# Mutating a minibinder against a DUF4760 protein

The target is a DUF4760 domain-containing protein from Burkholderiaceae.

Target sequence: MQVGAAALSPIIAVVGGWIAWQQVRINRNKLKLDRFDKRFAVHEAAMTFAASVVVNGDLSLTALDEFLAQTRGARFLVSKAVADYLEELHLNAVKFRAVRRSLERVSIPDQERTEYGDRLTEMTEWFQKQLDVIPEKFAPFLSVDDI

Starting binder: MKELIEKKFEMDKEVVKVIKALYKLRKEAGGDEELKRFLKRNGQENHAVYVELSQAVINALQDERFKANAWRVYRKLARLVRRLKRIIREVEAQ

Predicted starting complex, target first:
Amino acid sequence: MQVGAAALSPIIAVVGGWIAWQQVRINRNKLKLDRFDKRFAVHEAAMTFAASVVVNGDLSLTALDEFLAQTRGARFLVSKAVADYLEELHLNAVKFRAVRRSLERVSIPDQERTEYGDRLTEMTEWFQKQLDVIPEKFAPFLSVDDI
Amino acid sequence: MKELIEKKFEMDKEVVKVIKALYKLRKEAGGDEELKRFLKRNGQENHAVYVELSQAVINALQDERFKANAWRVYRKLARLVRRLKRIIREVEAQ
């Protein structure tokens, strides 16, 4: 399919190309496509979760709950190894939130404030690194060797 | 299908580049709160660009329409990053 980008809005061109791709691929591998879409959604949930820590510098209880809901089936949908990794990601987020809340207390000693700040920085950098690790963990389960 | 899967990962990599740039900017400013206060003091537009970019980054990863709007999201993020870099350079030149 070919769409004239100069004559059409970029939104229409992107939508058109996406629809054509869906038509060609769905007829071939509908069940495998459904599994891929569900696996990719878990991957995106993990990416969004890690990105939220890096971008916002904080993490809400709602975000923790959403992450658990979005990744609940990873053990069966993807693998035990990926599910274990996602549990590690969640545990580190819980710890990050605990340190963040401790730093927000008004009357903490200066030495503790520095220690909590250093820990938050280390944790944030760990989450930033996870933005590269997550695609690597999921890559074996997002391959197209079924084509 | 292989090309489309690769495109999805490429879009994530571009969003990750923006995330890393935002973190570096925040760290160089002395923290998120300091950056926000500084940008607000130097103009509502500067603060608005930072807020819009932060939200756009998360939306680009969360939104199911990510697949349908990939090129528009990428261009918007790239444009916002360039604008924010310009603002920071102007502030540092004070």

All structures and binding outcomes here are computed predictions, not measurements.

## Round 1: Lys2Phe + Asp12Val

Q: Does Lys2Phe + Asp12Val compromise predicted recognition relative to the starting design, our first incumbent?

A: Yes, severely. In the incumbent, binder Lys2 touches target Val144, and Asp12 sits near the like-charged target Glu44. Valine removes that acidic pairing, yet the variant has no reliable placement, so its contacts cannot explain the loss.

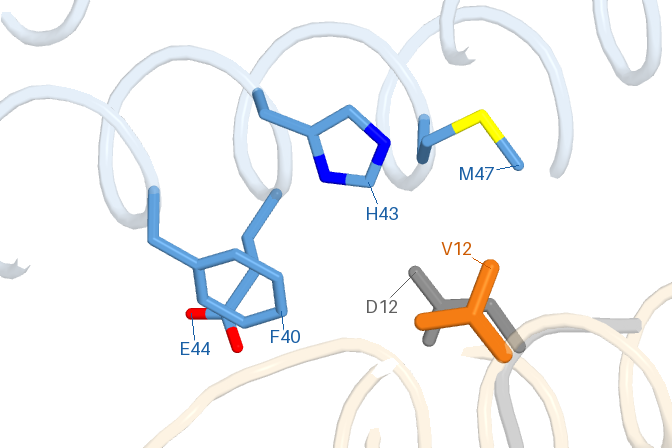
Asp12Val near target Phe40, His43, Glu44 and Met47, with the old side chain gray, the new one orange and target residues blue. Each close-up shows one of several predicted models, with close polar atoms joined by dashes; the description keeps to bonds found in a majority of the models.

## Round 2: Ile19Tyr + Arg26Tyr

Q: What is the expected binding outcome of Ile19Tyr + Arg26Tyr against the incumbent?

A: Likely greatly impaired, with no dependable pose. On the binder's first helix, Ile19 nestles against target Val54, Val55 and Leu131, while Arg26 hydrogen-bonds to both valines' backbone. Tyrosine may crowd the first site and lack arginine's flexible reach at the second.

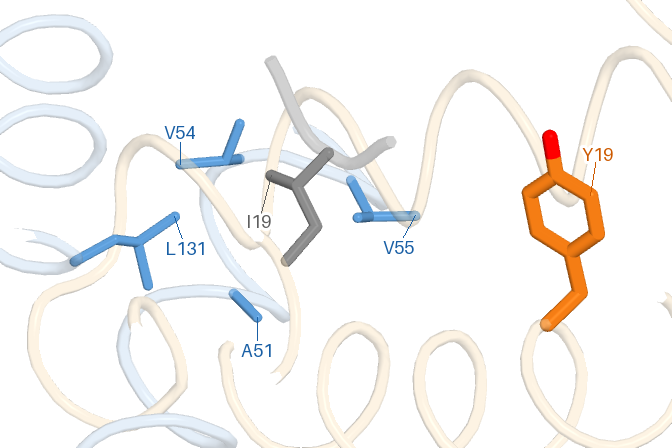
Ile19Tyr, overlaid on the earlier pose, beside target Ala51, Val54, Val55 and Leu131.

## Round 3: Leu4Ala + Lys20Gln

Q: Does Leu4Ala + Lys20Gln retain, exceed or fall short of the incumbent's predicted binding?

A: It falls far short and cannot be placed reliably. Binder Leu4 has no lasting target contact, but Lys20 touches target Gln128 and forms a salt bridge with Asp132. Neutral glutamine cannot keep that bridge, a plausible but unisolated cause.

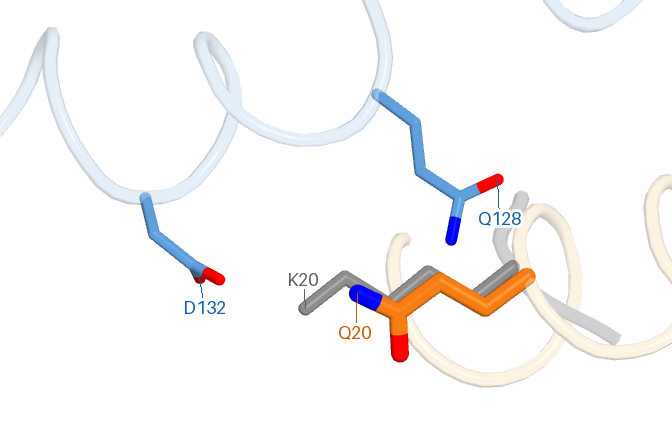
Lys20Gln beside target Gln128 and Asp132.

## Round 4: Phe9Leu + Ser54Asp

Q: Is Phe9Leu + Ser54Asp worth synthesizing for tighter binding?

A: No, it is predicted to bind far worse, with no settled pose. Binder Phe9 rests against target Phe40, His43 and Leu142, where leucine may be a poor substitute for a ring. Binder Ser54, on the second helix, only grazes target Val55; charging it may also cost something.

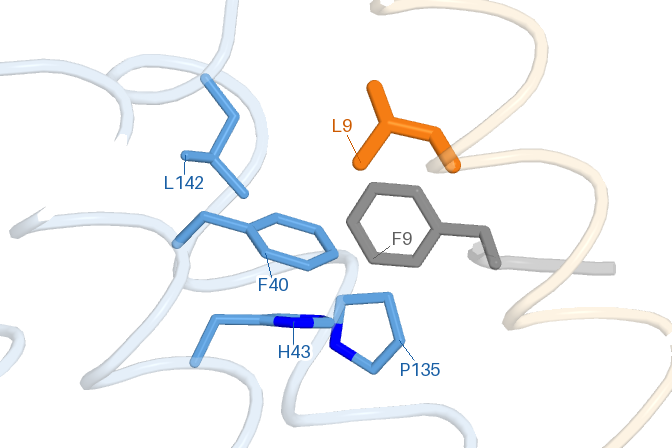
Phe9Leu among target Phe40, His43, Pro135 and Leu142.

## Round 5: Phe9Tyr + Arg26Met

Q: How does Phe9Tyr + Arg26Met fare against the incumbent?

A: Much worse in the prediction, with its position unresolved. Tyrosine keeps binder Phe9's ring but brings a hydroxyl to a largely nonpolar site. Methionine's side chain cannot donate Arg26's hydrogen bonds to the target backbone. Either could be responsible.

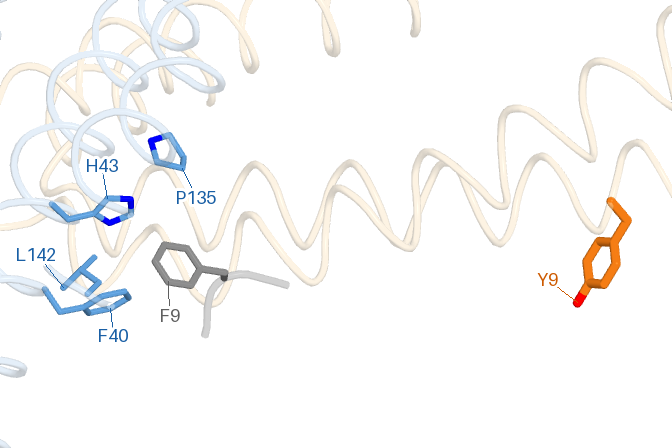
Phe9Tyr, overlaid on the earlier pose, among target Phe40, His43, Pro135 and Leu142.

## Round 6: Tyr23Phe + Leu61Ser

Q: Does Tyr23Phe + Leu61Ser compromise recognition?

A: Yes, predicted recognition drops sharply, leaving no trustworthy pose. Binder Tyr23 touches target Val54, Thr124, Glu125 and Gln128 and hydrogen-bonds to Glu125; phenylalanine lacks its hydroxyl. Small, polar serine probably cannot replace binder Leu61 against target Met47. The two effects cannot be separated.

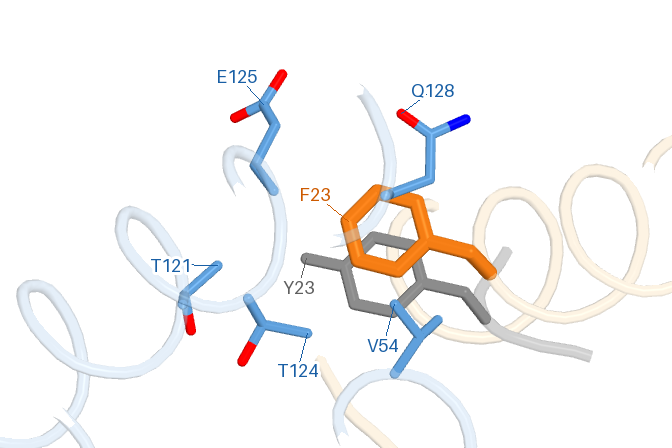
Tyr23Phe near target Val54, Thr121, Thr124, Glu125 and Gln128.

## Round 7: Asp12His + Lys27His

Q: What binding outcome is expected for Asp12His + Lys27His?

A: Likely far weaker than the incumbent's, with no credible placement. Histidine removes binder Asp12's negative charge near target Glu44 but adds bulk. Being mostly neutral, it probably also forfeits binder Lys27's salt bridge to target Glu125.

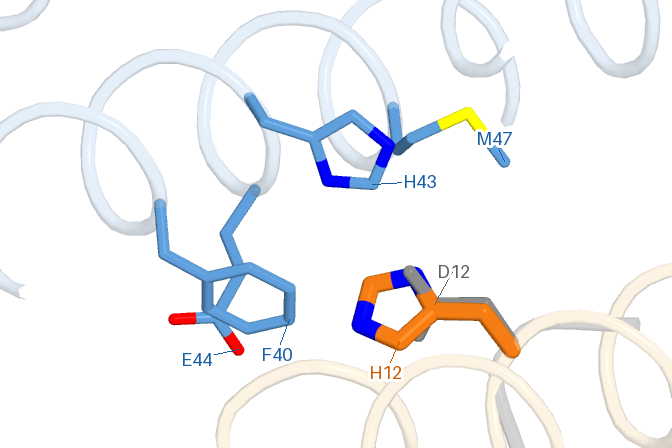
Asp12His near target Phe40, His43, Glu44 and Met47.

## Round 8: Asp32His + Leu61Glu

Q: Does Asp32His + Leu61Glu match, beat or trail the incumbent?

A: It trails far behind in predicted binding and finds no convincing pose. Binder Asp32, in a loop, merely brushes target Asn56. The likelier cause is binder position 61, where an acid replaces leucine against nonpolar target Met47.

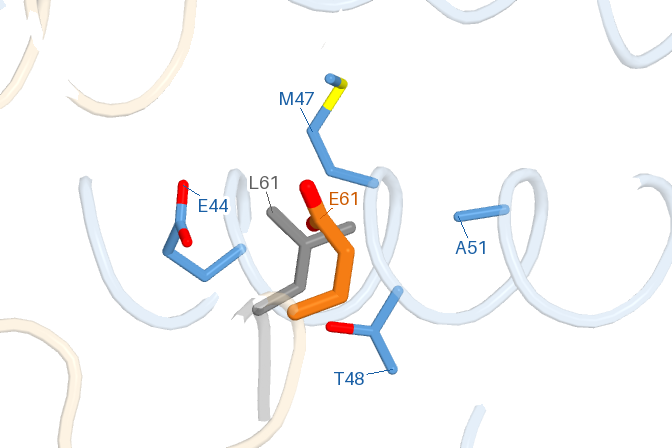
Leu61Glu near target Glu44, Met47, Thr48 and Ala51.

## Round 9: Tyr23Val + Phe66Lys

Q: Is Tyr23Val + Phe66Lys worth making for tighter binding?

A: Yes, it is predicted to bind better and becomes the incumbent. Binder Val23 keeps only the contact with target Gln128, so tyrosine's hydrogen bond appears dispensable, pointing suspicion at Leu61Ser in round 6. Position 66, on the third helix, has no consistent target contact before or after. The pose shifts, and these contacts do not explain the gain.

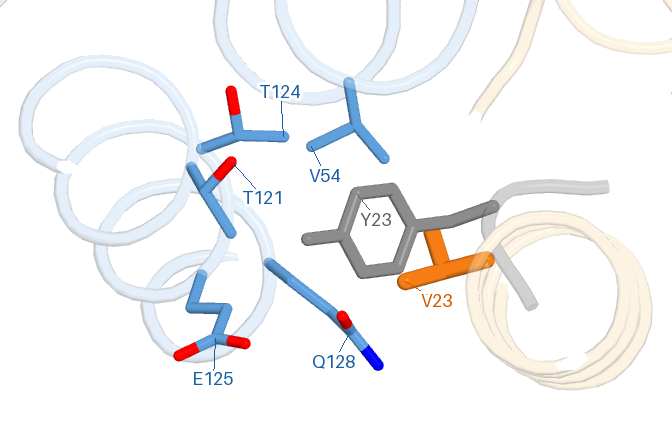
Tyr23Val near target Val54, Thr121, Thr124, Glu125 and Gln128.

## Round 10: Ile19Val + Leu61Asp

Q: How does Ile19Val + Leu61Asp compare with the incumbent?

A: It is modelled as far worse, without a reliable pose. Binder Ile19 now meets target Ala51, Val54, Val55 and Leu131, a patch valine may underfill. Binder Leu61 meets target Met47 and Thr48, where a short acid probably fits poorly.

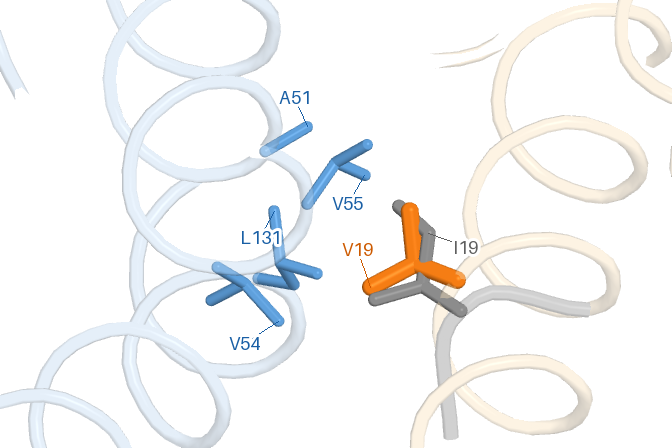
Ile19Val beside target Ala51, Val54, Val55 and Leu131.

## Round 11: Leu84Ile + Lys85Arg

Q: Does Leu84Ile + Lys85Arg compromise recognition?

A: No, predicted recognition improves, and both mutations are carried forward. Neither third-helix position holds a target contact before or after. The pose shifts and binder Leu61 leaves target Thr48, but this does not explain the improvement; the effect may be indirect.

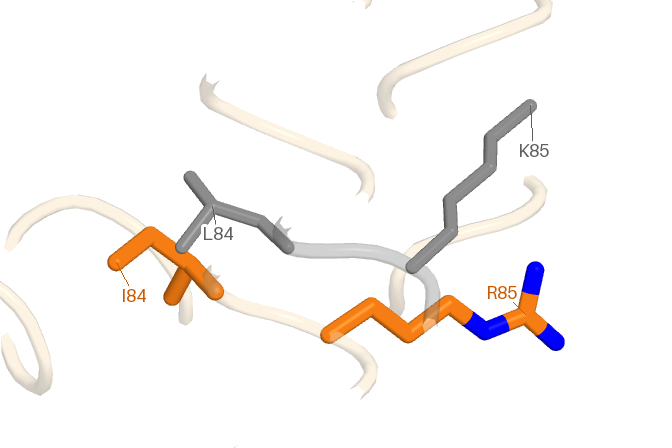
Leu84Ile and Lys85Arg, with the old binder overlaid on the new pose and no target residue close enough to draw.

## Round 12: Val51Lys + Arg83Lys

Q: What is the expected outcome of Val51Lys + Arg83Lys against the incumbent?

A: Binding is likely impaired. Neither binder position touches the target consistently in either design, so contacts offer no explanation.

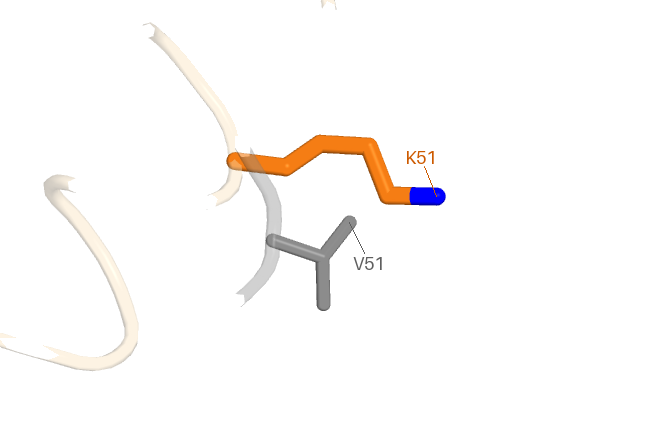
Val51Lys, with no target residue close enough to draw.

## Round 13: Asn42Leu + Val57Thr

Q: Does Asn42Leu + Val57Thr retain, exceed or fall short of the incumbent's predicted binding?

A: It far exceeds it and takes over as incumbent. Neither second-helix position has a persistent target contact beforehand. As the pose shifts, binder Thr57 meets target Phe40, while Leu42 still makes no regular contact. Binder Ile5 also gains target Phe40, Glu6 reaches Val144 and Lys8 forms a salt bridge with Glu44, while Met1 loses Leu33. Better overall seating may explain the gain, which neither mutation can claim alone.

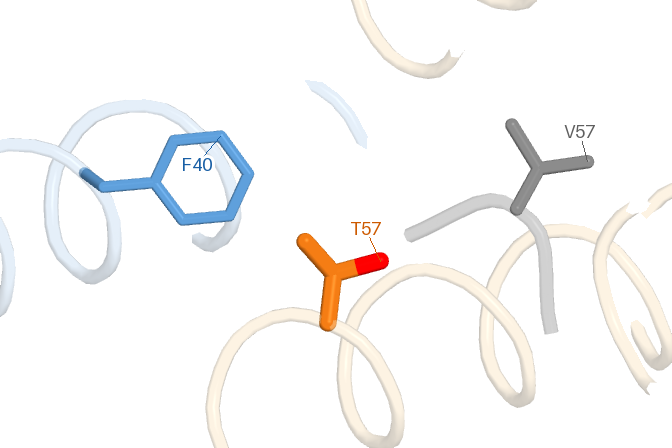
Val57Thr beside target Phe40, with the old binder overlaid on the new pose.

## Round 14: Val16Pro + Leu61Arg

Q: Is Val16Pro + Leu61Arg worth synthesizing for tighter binding?

A: Probably not; predicted binding looks about unchanged, and the incumbent stays. Binder Pro16 keeps valine's contact with target Leu131, although proline usually strains helices. Binder Leu61 now lies against target Phe36, Asp37 and Phe40; arginine instead touches Ile147 and forms a salt bridge with Asp37. Elsewhere, binder Phe9 trades target His43 for Val144, Ile5 loses Phe36, and Arg26 loses its bond to Val55. Gains and losses may cancel.

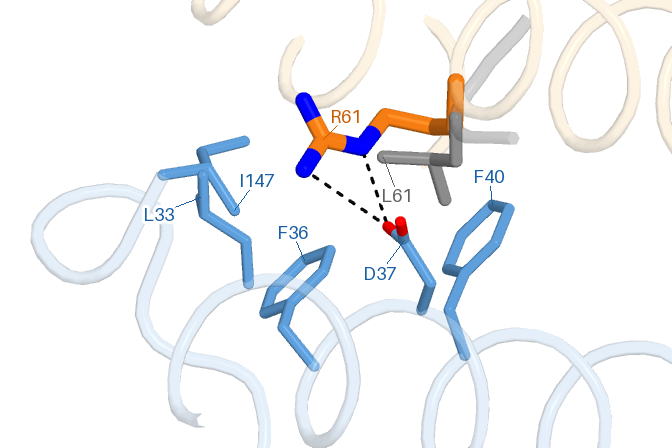
Leu61Arg near target Leu33, Phe36, Asp37, Phe40 and Ile147.

## Round 15: Glu6Asp + Asp12Asn

Q: How does Glu6Asp + Asp12Asn fare against the incumbent?

A: About equally in the prediction, so it is not adopted. Binder Asp6 still touches target Val144. Asn12 turns the like-charge pairing with target Glu44 into a hydrogen bond but gives up Met47. Binder Phe9 also loses target His43 and Ile58 loses Glu44, perhaps offsetting any benefit.

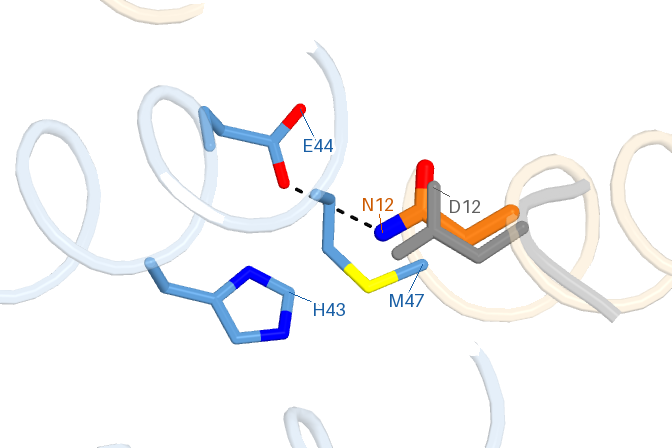
Asp12Asn near target His43, Glu44 and Met47.

## Round 16: Asp12Pro + Arg26Asp

Q: Does Asp12Pro + Arg26Asp compromise recognition?

A: Yes, predicted recognition collapses and no clear pose remains. Proline may distort the binder helix beside target Glu44 and Met47, though it is tolerated at position 16. Aspartate cannot donate binder Arg26's hydrogen bond to the backbone of target Val55. Round 14 loses that bond without overall harm, so its loss may not be the whole explanation.

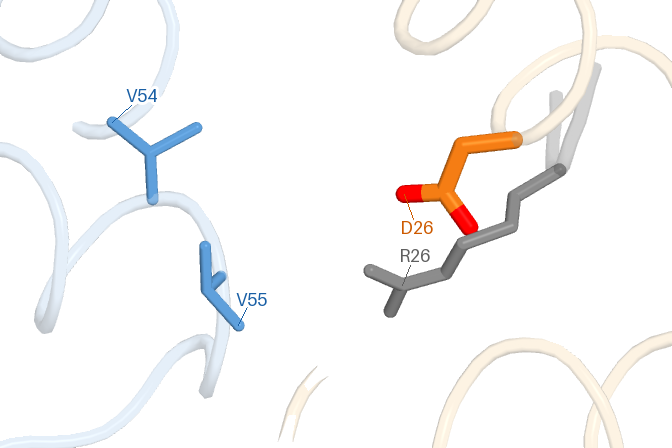
Arg26Asp, overlaid on the earlier pose, beside target Val54 and Val55.

## The final design

The best design comes from round 13 and carries Tyr23Val + Asn42Leu + Val57Thr + Phe66Lys + Leu84Ile + Lys85Arg. It is predicted to bind far better than the start, with a confidently modelled interface.

Final binder: MKELIEKKFEMDKEVVKVIKALVKLRKEAGGDEELKRFLKRLGQENHAVYVELSQATINALQDERKKANAWRVYRKLARLVRRIRRIIREVEAQ

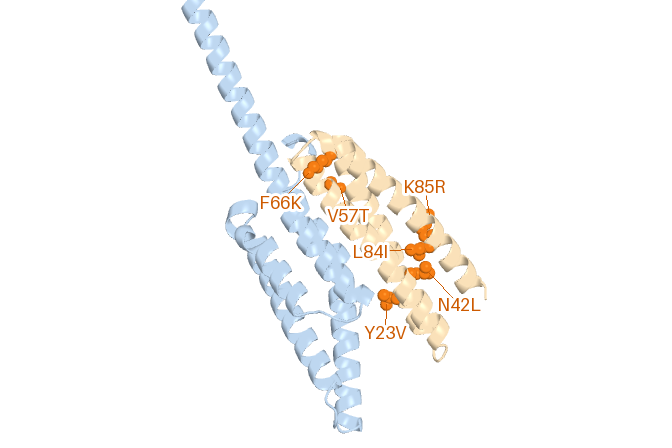
The final complex, with the target pale blue, the binder pale orange and side chains that differ from the start as orange spheres.

## What this target wants

The predictions favor a nonpolar stripe along the binder's first helix: Ile5 and Phe9 around target Phe40, Val16 against Leu131, and Ile19 against Val54, Val55 and Leu131. From the second helix, Thr57, Ile58 and Leu61 also cover target Phe40, while His47 lies against Thr48, Ala51, Ser52 and Val55.

They also favor positive side chains facing the target's acids: binder Lys2 with Asp145, Lys8 with Glu44, Lys20 with Asp132 and Lys27 with Glu125. Binder Arg26 donates a hydrogen bond to the target backbone at Val55. Binder position 23 can be small, position 12 accepts aspartate or asparagine, and position 61 takes leucine or, in the final pose, arginine.

The predictions disfavor variants that replace binder Phe9, Ile19, Lys20, Arg26 or Lys27, put serine or an acid at 61, or put valine, histidine or proline at 12. Every mutation is tested with a partner, so these warnings remain inferences.